The target is chloramphenicol acetyltransferase from Gammaproteobacteria: MFTEVGKFTSIAAAVRINPSNHPWWRPTLHHFTYRPGKYGLGENPSVLDDEVFSWREEDKVVIGHDVWIGHGAIILPGVTVGNGSIIGAGSVVTKDVPAYSIVVGNPARVLRPRFEDDSFGPRLEALAWWNWNDEQIAMALPLFQKDTREFLAYFENMQ

The starting design is a 93-residue minibinder: GYTIPEIHSRAPRIIPNVDDDEPPTDEDLAEHEAEARQLYADKYGPGIAINVTAEQDDDGNVTFFVRPADSDDPDGEGSLNVLFAYPTDDADR

The site centres on the target's N-terminal stretch, a short strand followed by a long loop. The binder's first strand pairs with it, R13 and I15 hydrogen bonding through their backbones to target V5 and T3, while the binder's opening loop follows target F8 to I17. At the edges, binder R10 and E77 meet target D134, and binder D21 reaches target K38. None of these binders has been made or assayed; every structure and outcome is computed.

## Candidate 1

R10V with N17V is predicted to bind far worse than the starting design. Binder R10 normally lies against target F8, bonds to its backbone and forms a salt bridge with target D134, whereas binder N17 only grazes target M1. Valine has neither arginine's reach nor its charge, which makes position 10 the likelier culprit, but the candidate cannot be placed reliably enough to check.

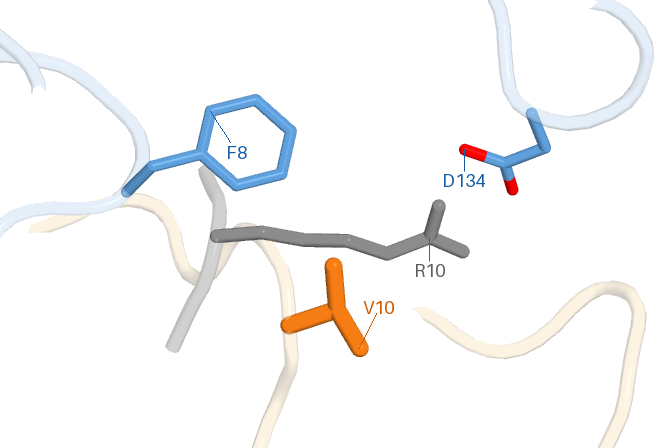
Binder R10V beside target F8 and D134, with the old side chain gray, the new one orange and target residues blue. Dashes in these pictures mark polar contacts in a single prediction; the text counts only contacts that most of the models share.

## Candidate 2

E6D, D21Y and E77Q together underperform badly in silico. In the parent sequence, binder E6 rests on target A12, D21 pairs with target K38, and E77 contacts target N133 and D134. The substitutions shorten one acid and remove two others. With no dependable model of the complex, I cannot apportion the loss.

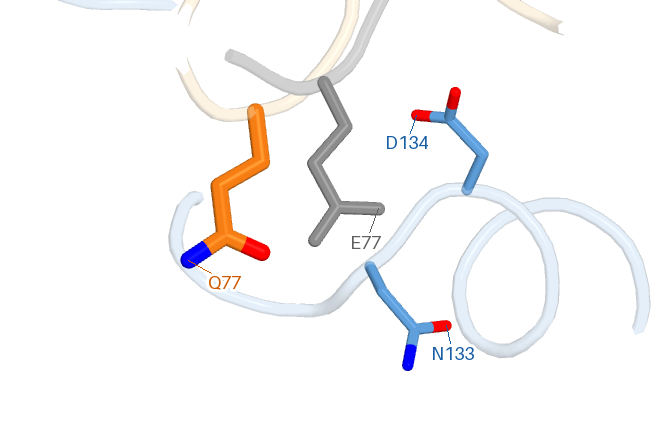
E77Q laid onto the earlier design's pose, with target N133 and D134.

## Candidate 3

With I4V and S9A, predicted affinity is essentially unchanged, and the parent sequence stays. Binder V4 keeps the backbone bond to target V15 and the contact with target I17, and also leans on V15. Binder position 9 skims target F8 and T9 either way. Binder G1 and Y2 gain contacts while R13 loses some packing, so these conservative changes appear to be tolerated.

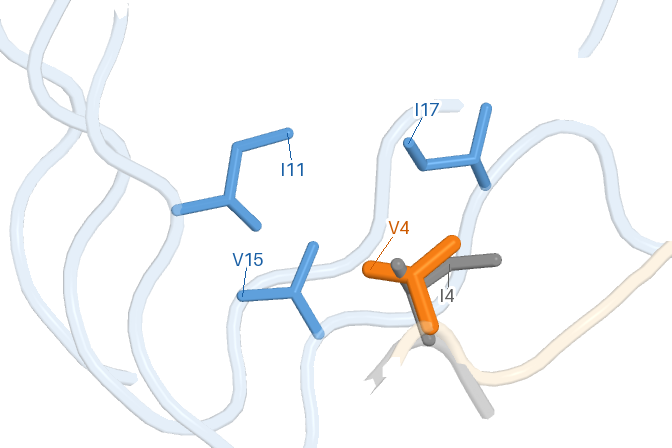
I4V among target I11, V15 and I17.

## Candidate 4

Predicted affinity is much lower with R10N and P12Q. No trustworthy complex emerges, so I can only reason from the parent sequence. Asparagine is too short and neutral to reproduce what binder R10 does at target F8 and D134. Binder P12 sits against target K7, and its ring may also stiffen the approach to the strand. Either loss could matter.

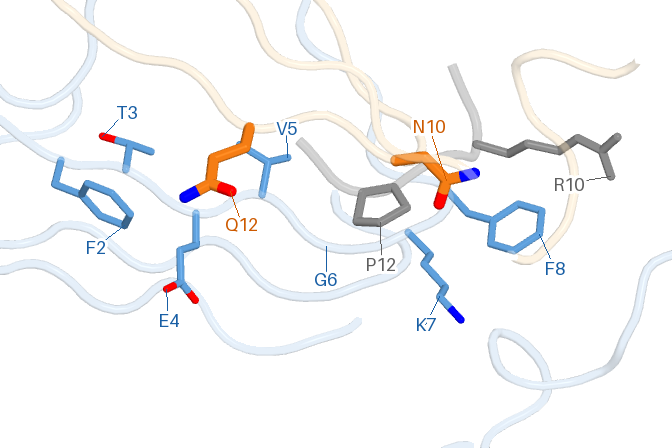
R10N and P12Q laid onto the earlier design's pose, along target F2 to F8.

## Candidate 5

I4L, H8T and I14W yield a candidate predicted to bind far worse. Binder I4 originally contacts target V15 and I17, H8 brushes target S10 and I11, and I14 lies against target F2. Tryptophan may be too bulky beside that ring, or leucine may fit the loop differently, but the binding mode is too uncertain to tell.

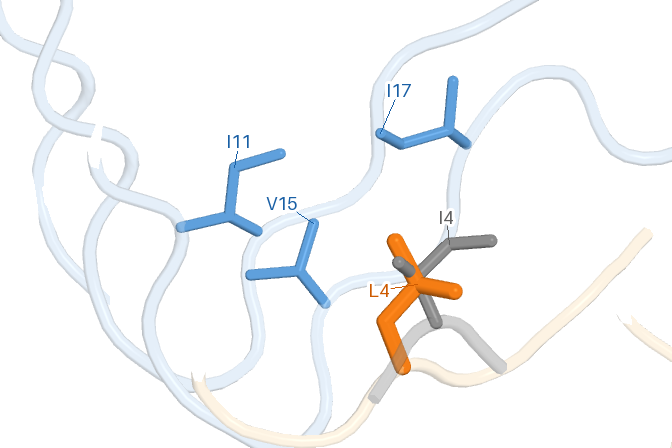
I4L with target I11, V15 and I17.

## Candidate 6

R13V with D21Y outperforms the parent sequence in silico and replaces it. Binder V13 retains both the backbone bond and the packing with target V5. Valine favours strands and is a natural neighbour for another valine, which may explain the gain. Binder Y21 gives up the salt bridge to target K38 without yet finding a stable partner. Elsewhere, binder G1 bonds to target S20 and binder I4 reaches target I11. D21Y is evidently tolerable here, so it is unlikely to explain candidate 2 alone.

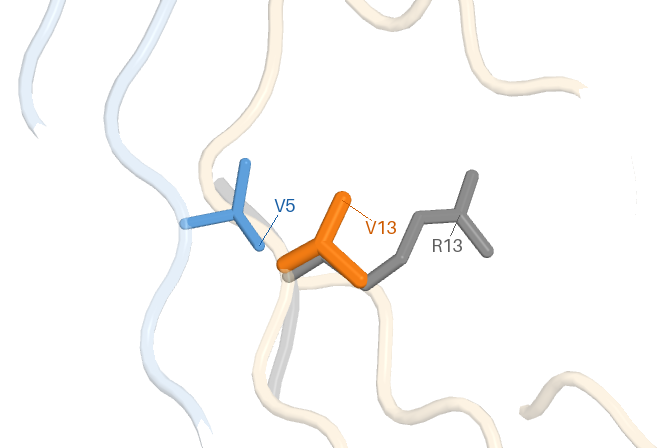
R13V next to target V5.

## Candidate 7

E77D and D89Y bring a steep fall in predicted affinity, and no credible placement on the target. In the parent sequence, binder D89 has no lasting target contact, while E77 nestles against target N133 and bonds through its backbone to target D134. Aspartate keeps the charge, so if position 77 is responsible, side-chain length or backbone preference is probably the issue.

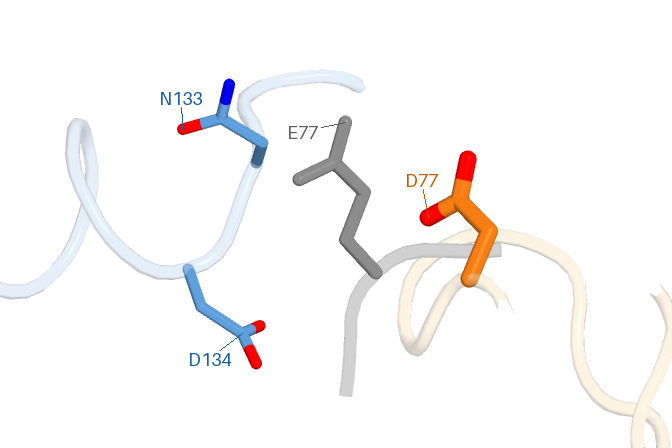
E77D near target N133 and D134.

## Candidate 8

P16I, D89Y and A91D are predicted to bind better, and all three are carried forward. Binder P16 only grazed target M1 and F2, whereas I16 settles against the F2 ring. Replacing proline plausibly regularizes the strand too: binder N17 gains hydrogen bonds to the backbone of target I17 and N18, although binder G1 and Y2 lose theirs to that loop.

Binder positions 89 and 91 make no steady contact, so I suspect P16I, without proof. The presence of D89Y here also shifts suspicion for candidate 7 toward E77D.

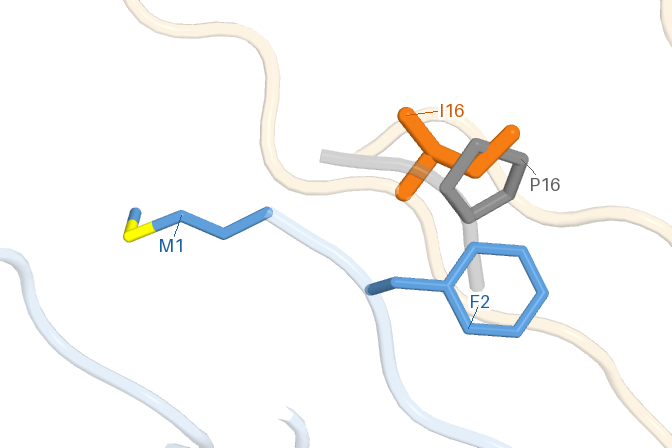
P16I beside target M1 and F2.

## Candidate 9

Predicted affinity is higher with I7A, V13A and G76K, and this becomes the parent sequence. Binder K76 forms a salt bridge with target D134, which the glycine scarcely reached, and is the most obvious source of improvement. Binder A7 loses its packing with target I11 but keeps the backbone bond, and A13 preserves both interactions with target V5. Since arginine, valine and alanine all make those contacts, position 13 seems to depend chiefly on its backbone.

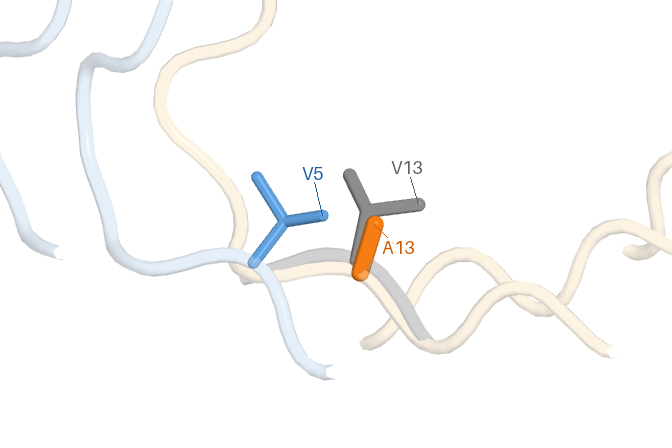
V13A against target V5.

## Candidate 10

S9H, E22K and E77Q underperform the parent sequence by a wide margin in silico. Binder H9 actually gains backbone bonds to target F8 and T9. Binder K22 loses the glutamate's faint contact with target K38, which would now repel it. Binder Q77 stays against target N133 and relieves the like-charge pairing with target D134, but loses the backbone bond to D134. That bond may be worth more than the repulsion costs, though these contacts hardly explain so large a drop.

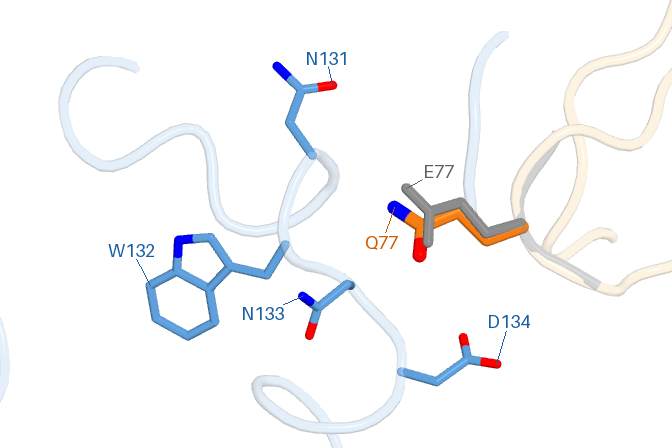
E77Q with target N131, W132, N133 and D134.

## Candidate 11

The pair I15F and Y21L is predicted to bind worse. Binder F15 keeps the backbone bond to target T3 and the packing with T3 and V5, and extends to target I11 and I17. Binder Y21, which by now rests on target H31, becomes a leucine lying against target K38. Broader contact does not help here; perhaps the strand prefers a β-branched residue, or the aromatic contact with H31 is missed.

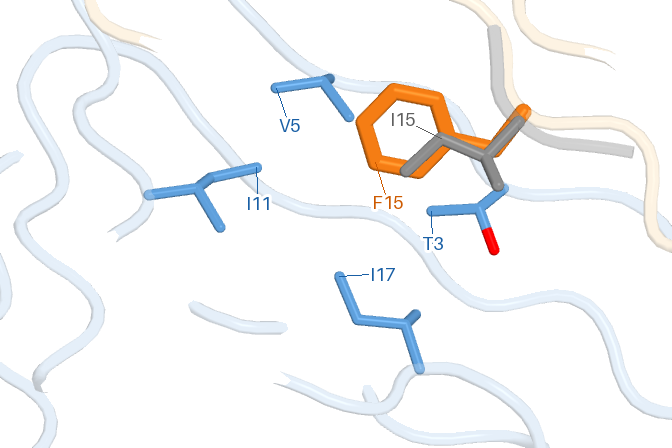
I15F among target T3, V5, I11 and I17.

## Candidate 12

R10M with I14S lowers predicted affinity sharply, leaving the binding mode unresolved. In this parent sequence, binder R10 still engages target F8 but no longer bridges to target D134. Methionine might mimic its aliphatic stem, though not its charged tip. Serine at binder position 14 would remove most of the hydrophobic surface facing target F2, a reasonable explanation in itself.

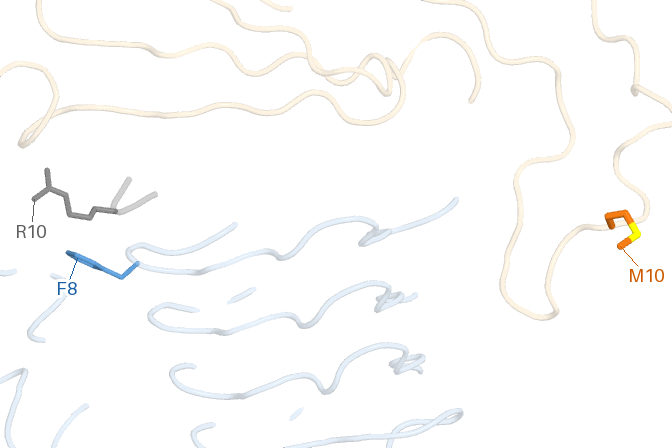
R10M laid onto the earlier design's pose, beside target F8.

## Candidate 13

I15M and Y21E underperform in silico. Binder M15 holds the isoleucine's contacts and adds target I17. Binder E21 trades target H31 for salt bridges with target R35 and K38, but binder D20 loses its own bridge to K38. The binder K76 bridge to target D134 and the binder T3 contact with target A14 also disappear. As in candidate 11, positions 15 and 21 change together, so I cannot separate strand fit from loss of the tyrosine.

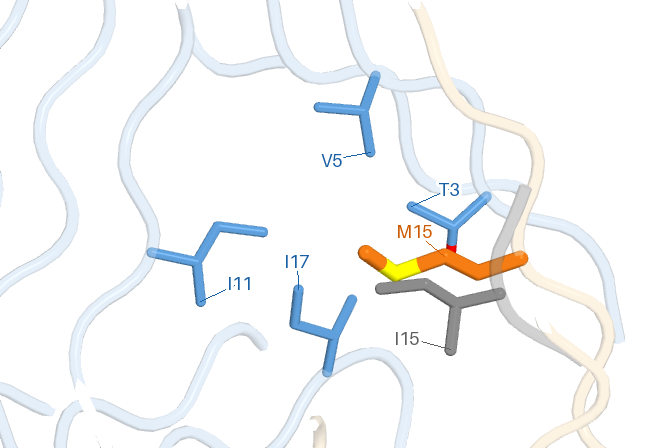
I15M with target T3, V5, I11 and I17.

## Candidate 14

For I14E, K76E and E77K, predicted affinity is far lower. There is no convincing complex to inspect, but the chemistry suggests reasons. Binder E14 would put a charge against target F2, and E76 would turn the salt bridge with target D134 into a repulsion. Binder K77 might seem to complement D134, but any such benefit fails to rescue the combination.

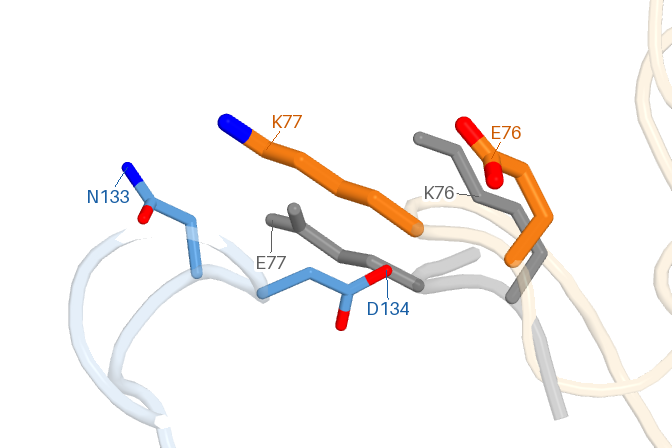
K76E and E77K laid onto the earlier design's pose, near target N133 and D134.

## Candidate 15

N17Y together with E77R is predicted to bind much worse. Binder Y17 spreads over target M1, F2, T3 and N18 and bonds to T3, but forfeits the asparagine's backbone pairing with M1 and its bond to N18. Binder R77 moves toward target N131 and W132, loses the backbone bond to target D134 and comes close to the positive target K7. Binder T3, E6 and D20 also shed contacts. The larger side chains seem to gain local contacts at the expense of the overall fit.

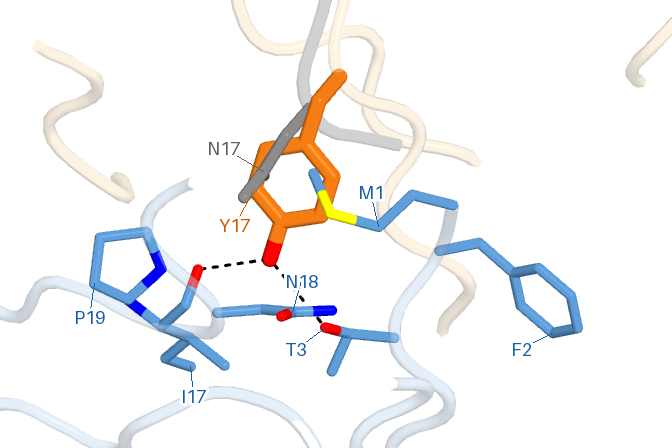
N17Y amid target M1, F2, T3, I17, N18 and P19.

## Candidate 16

Y2F, E6M and H8L give lower predicted affinity. Binder F2 settles on target R16, M6 shifts from target A12 and A13 to I11 and A12, and L8 remains marginal. Binder L39 gains contact with target F2, but binder T3 and I4 lose packing with target A14 and I17, and binder A7 loses its backbone bond to target I11. Making this loop more hydrophobic appears to disturb its register.

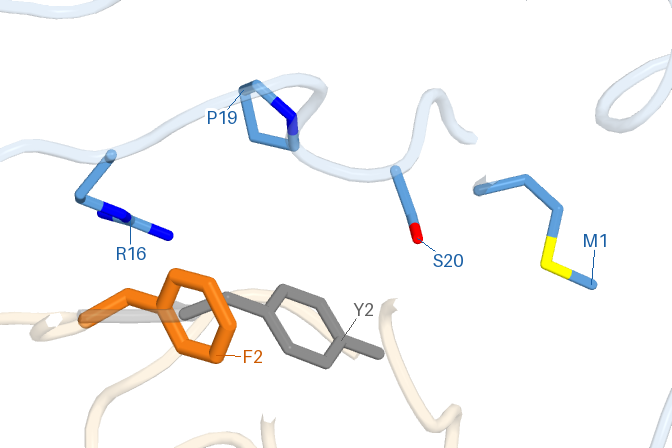
Y2F near target M1, R16, P19 and S20.

## The resulting design

The best design overall is candidate 9: GYTIPEAHSRAPAIIINVDDYEPPTDEDLAEHEAEARQLYADKYGPGIAINVTAEQDDDGNVTFFVRPADSDDPDKEGSLNVLFAYPTYDDDR

It carries I7A, R13A, P16I, D21Y, G76K, D89Y and A91D. It is predicted to bind far better than the starting design, and its interface is modelled with confidence.

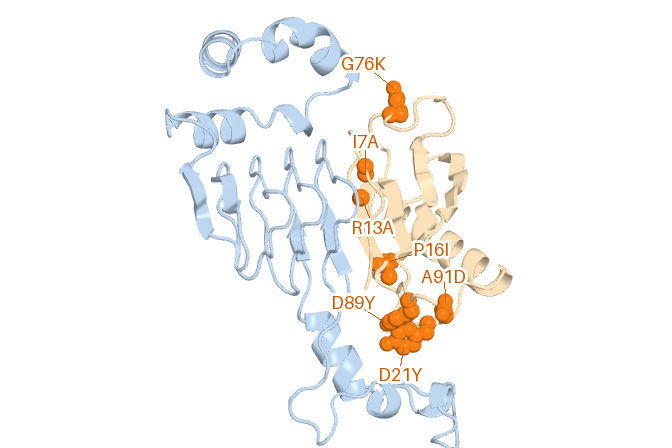
The whole final complex, with the target pale blue, the binder pale orange and side chains that differ from the start as orange spheres.

## What this target wants

Above all, the predictions favor a binder strand paired with the target's N-terminus, through backbone bonds from binder positions 13, 15 and 17 to target V5, T3 and M1. They favor isoleucines at binder 14 and 16 against target F2, isoleucine at 15 and asparagine at 17, while 13 can be small. In the binder's opening loop, position 4 accepts isoleucine or valine, 7 can be alanine, and R10 is best left against target F8.

At the edges, the models favor binder K76 and E77 beside target D134 and N133, acids at binder 19 and 20 facing target R35, R56 and K38, and binder Y21 against target H31.

They argue against replacing binder R10, I14 or E77, since every candidate that does so is predicted to bind far worse, although each also carries other substitutions. Adding bulk or hydrophobicity merely to gain contacts also looks unwise, particularly where it costs a backbone hydrogen bond.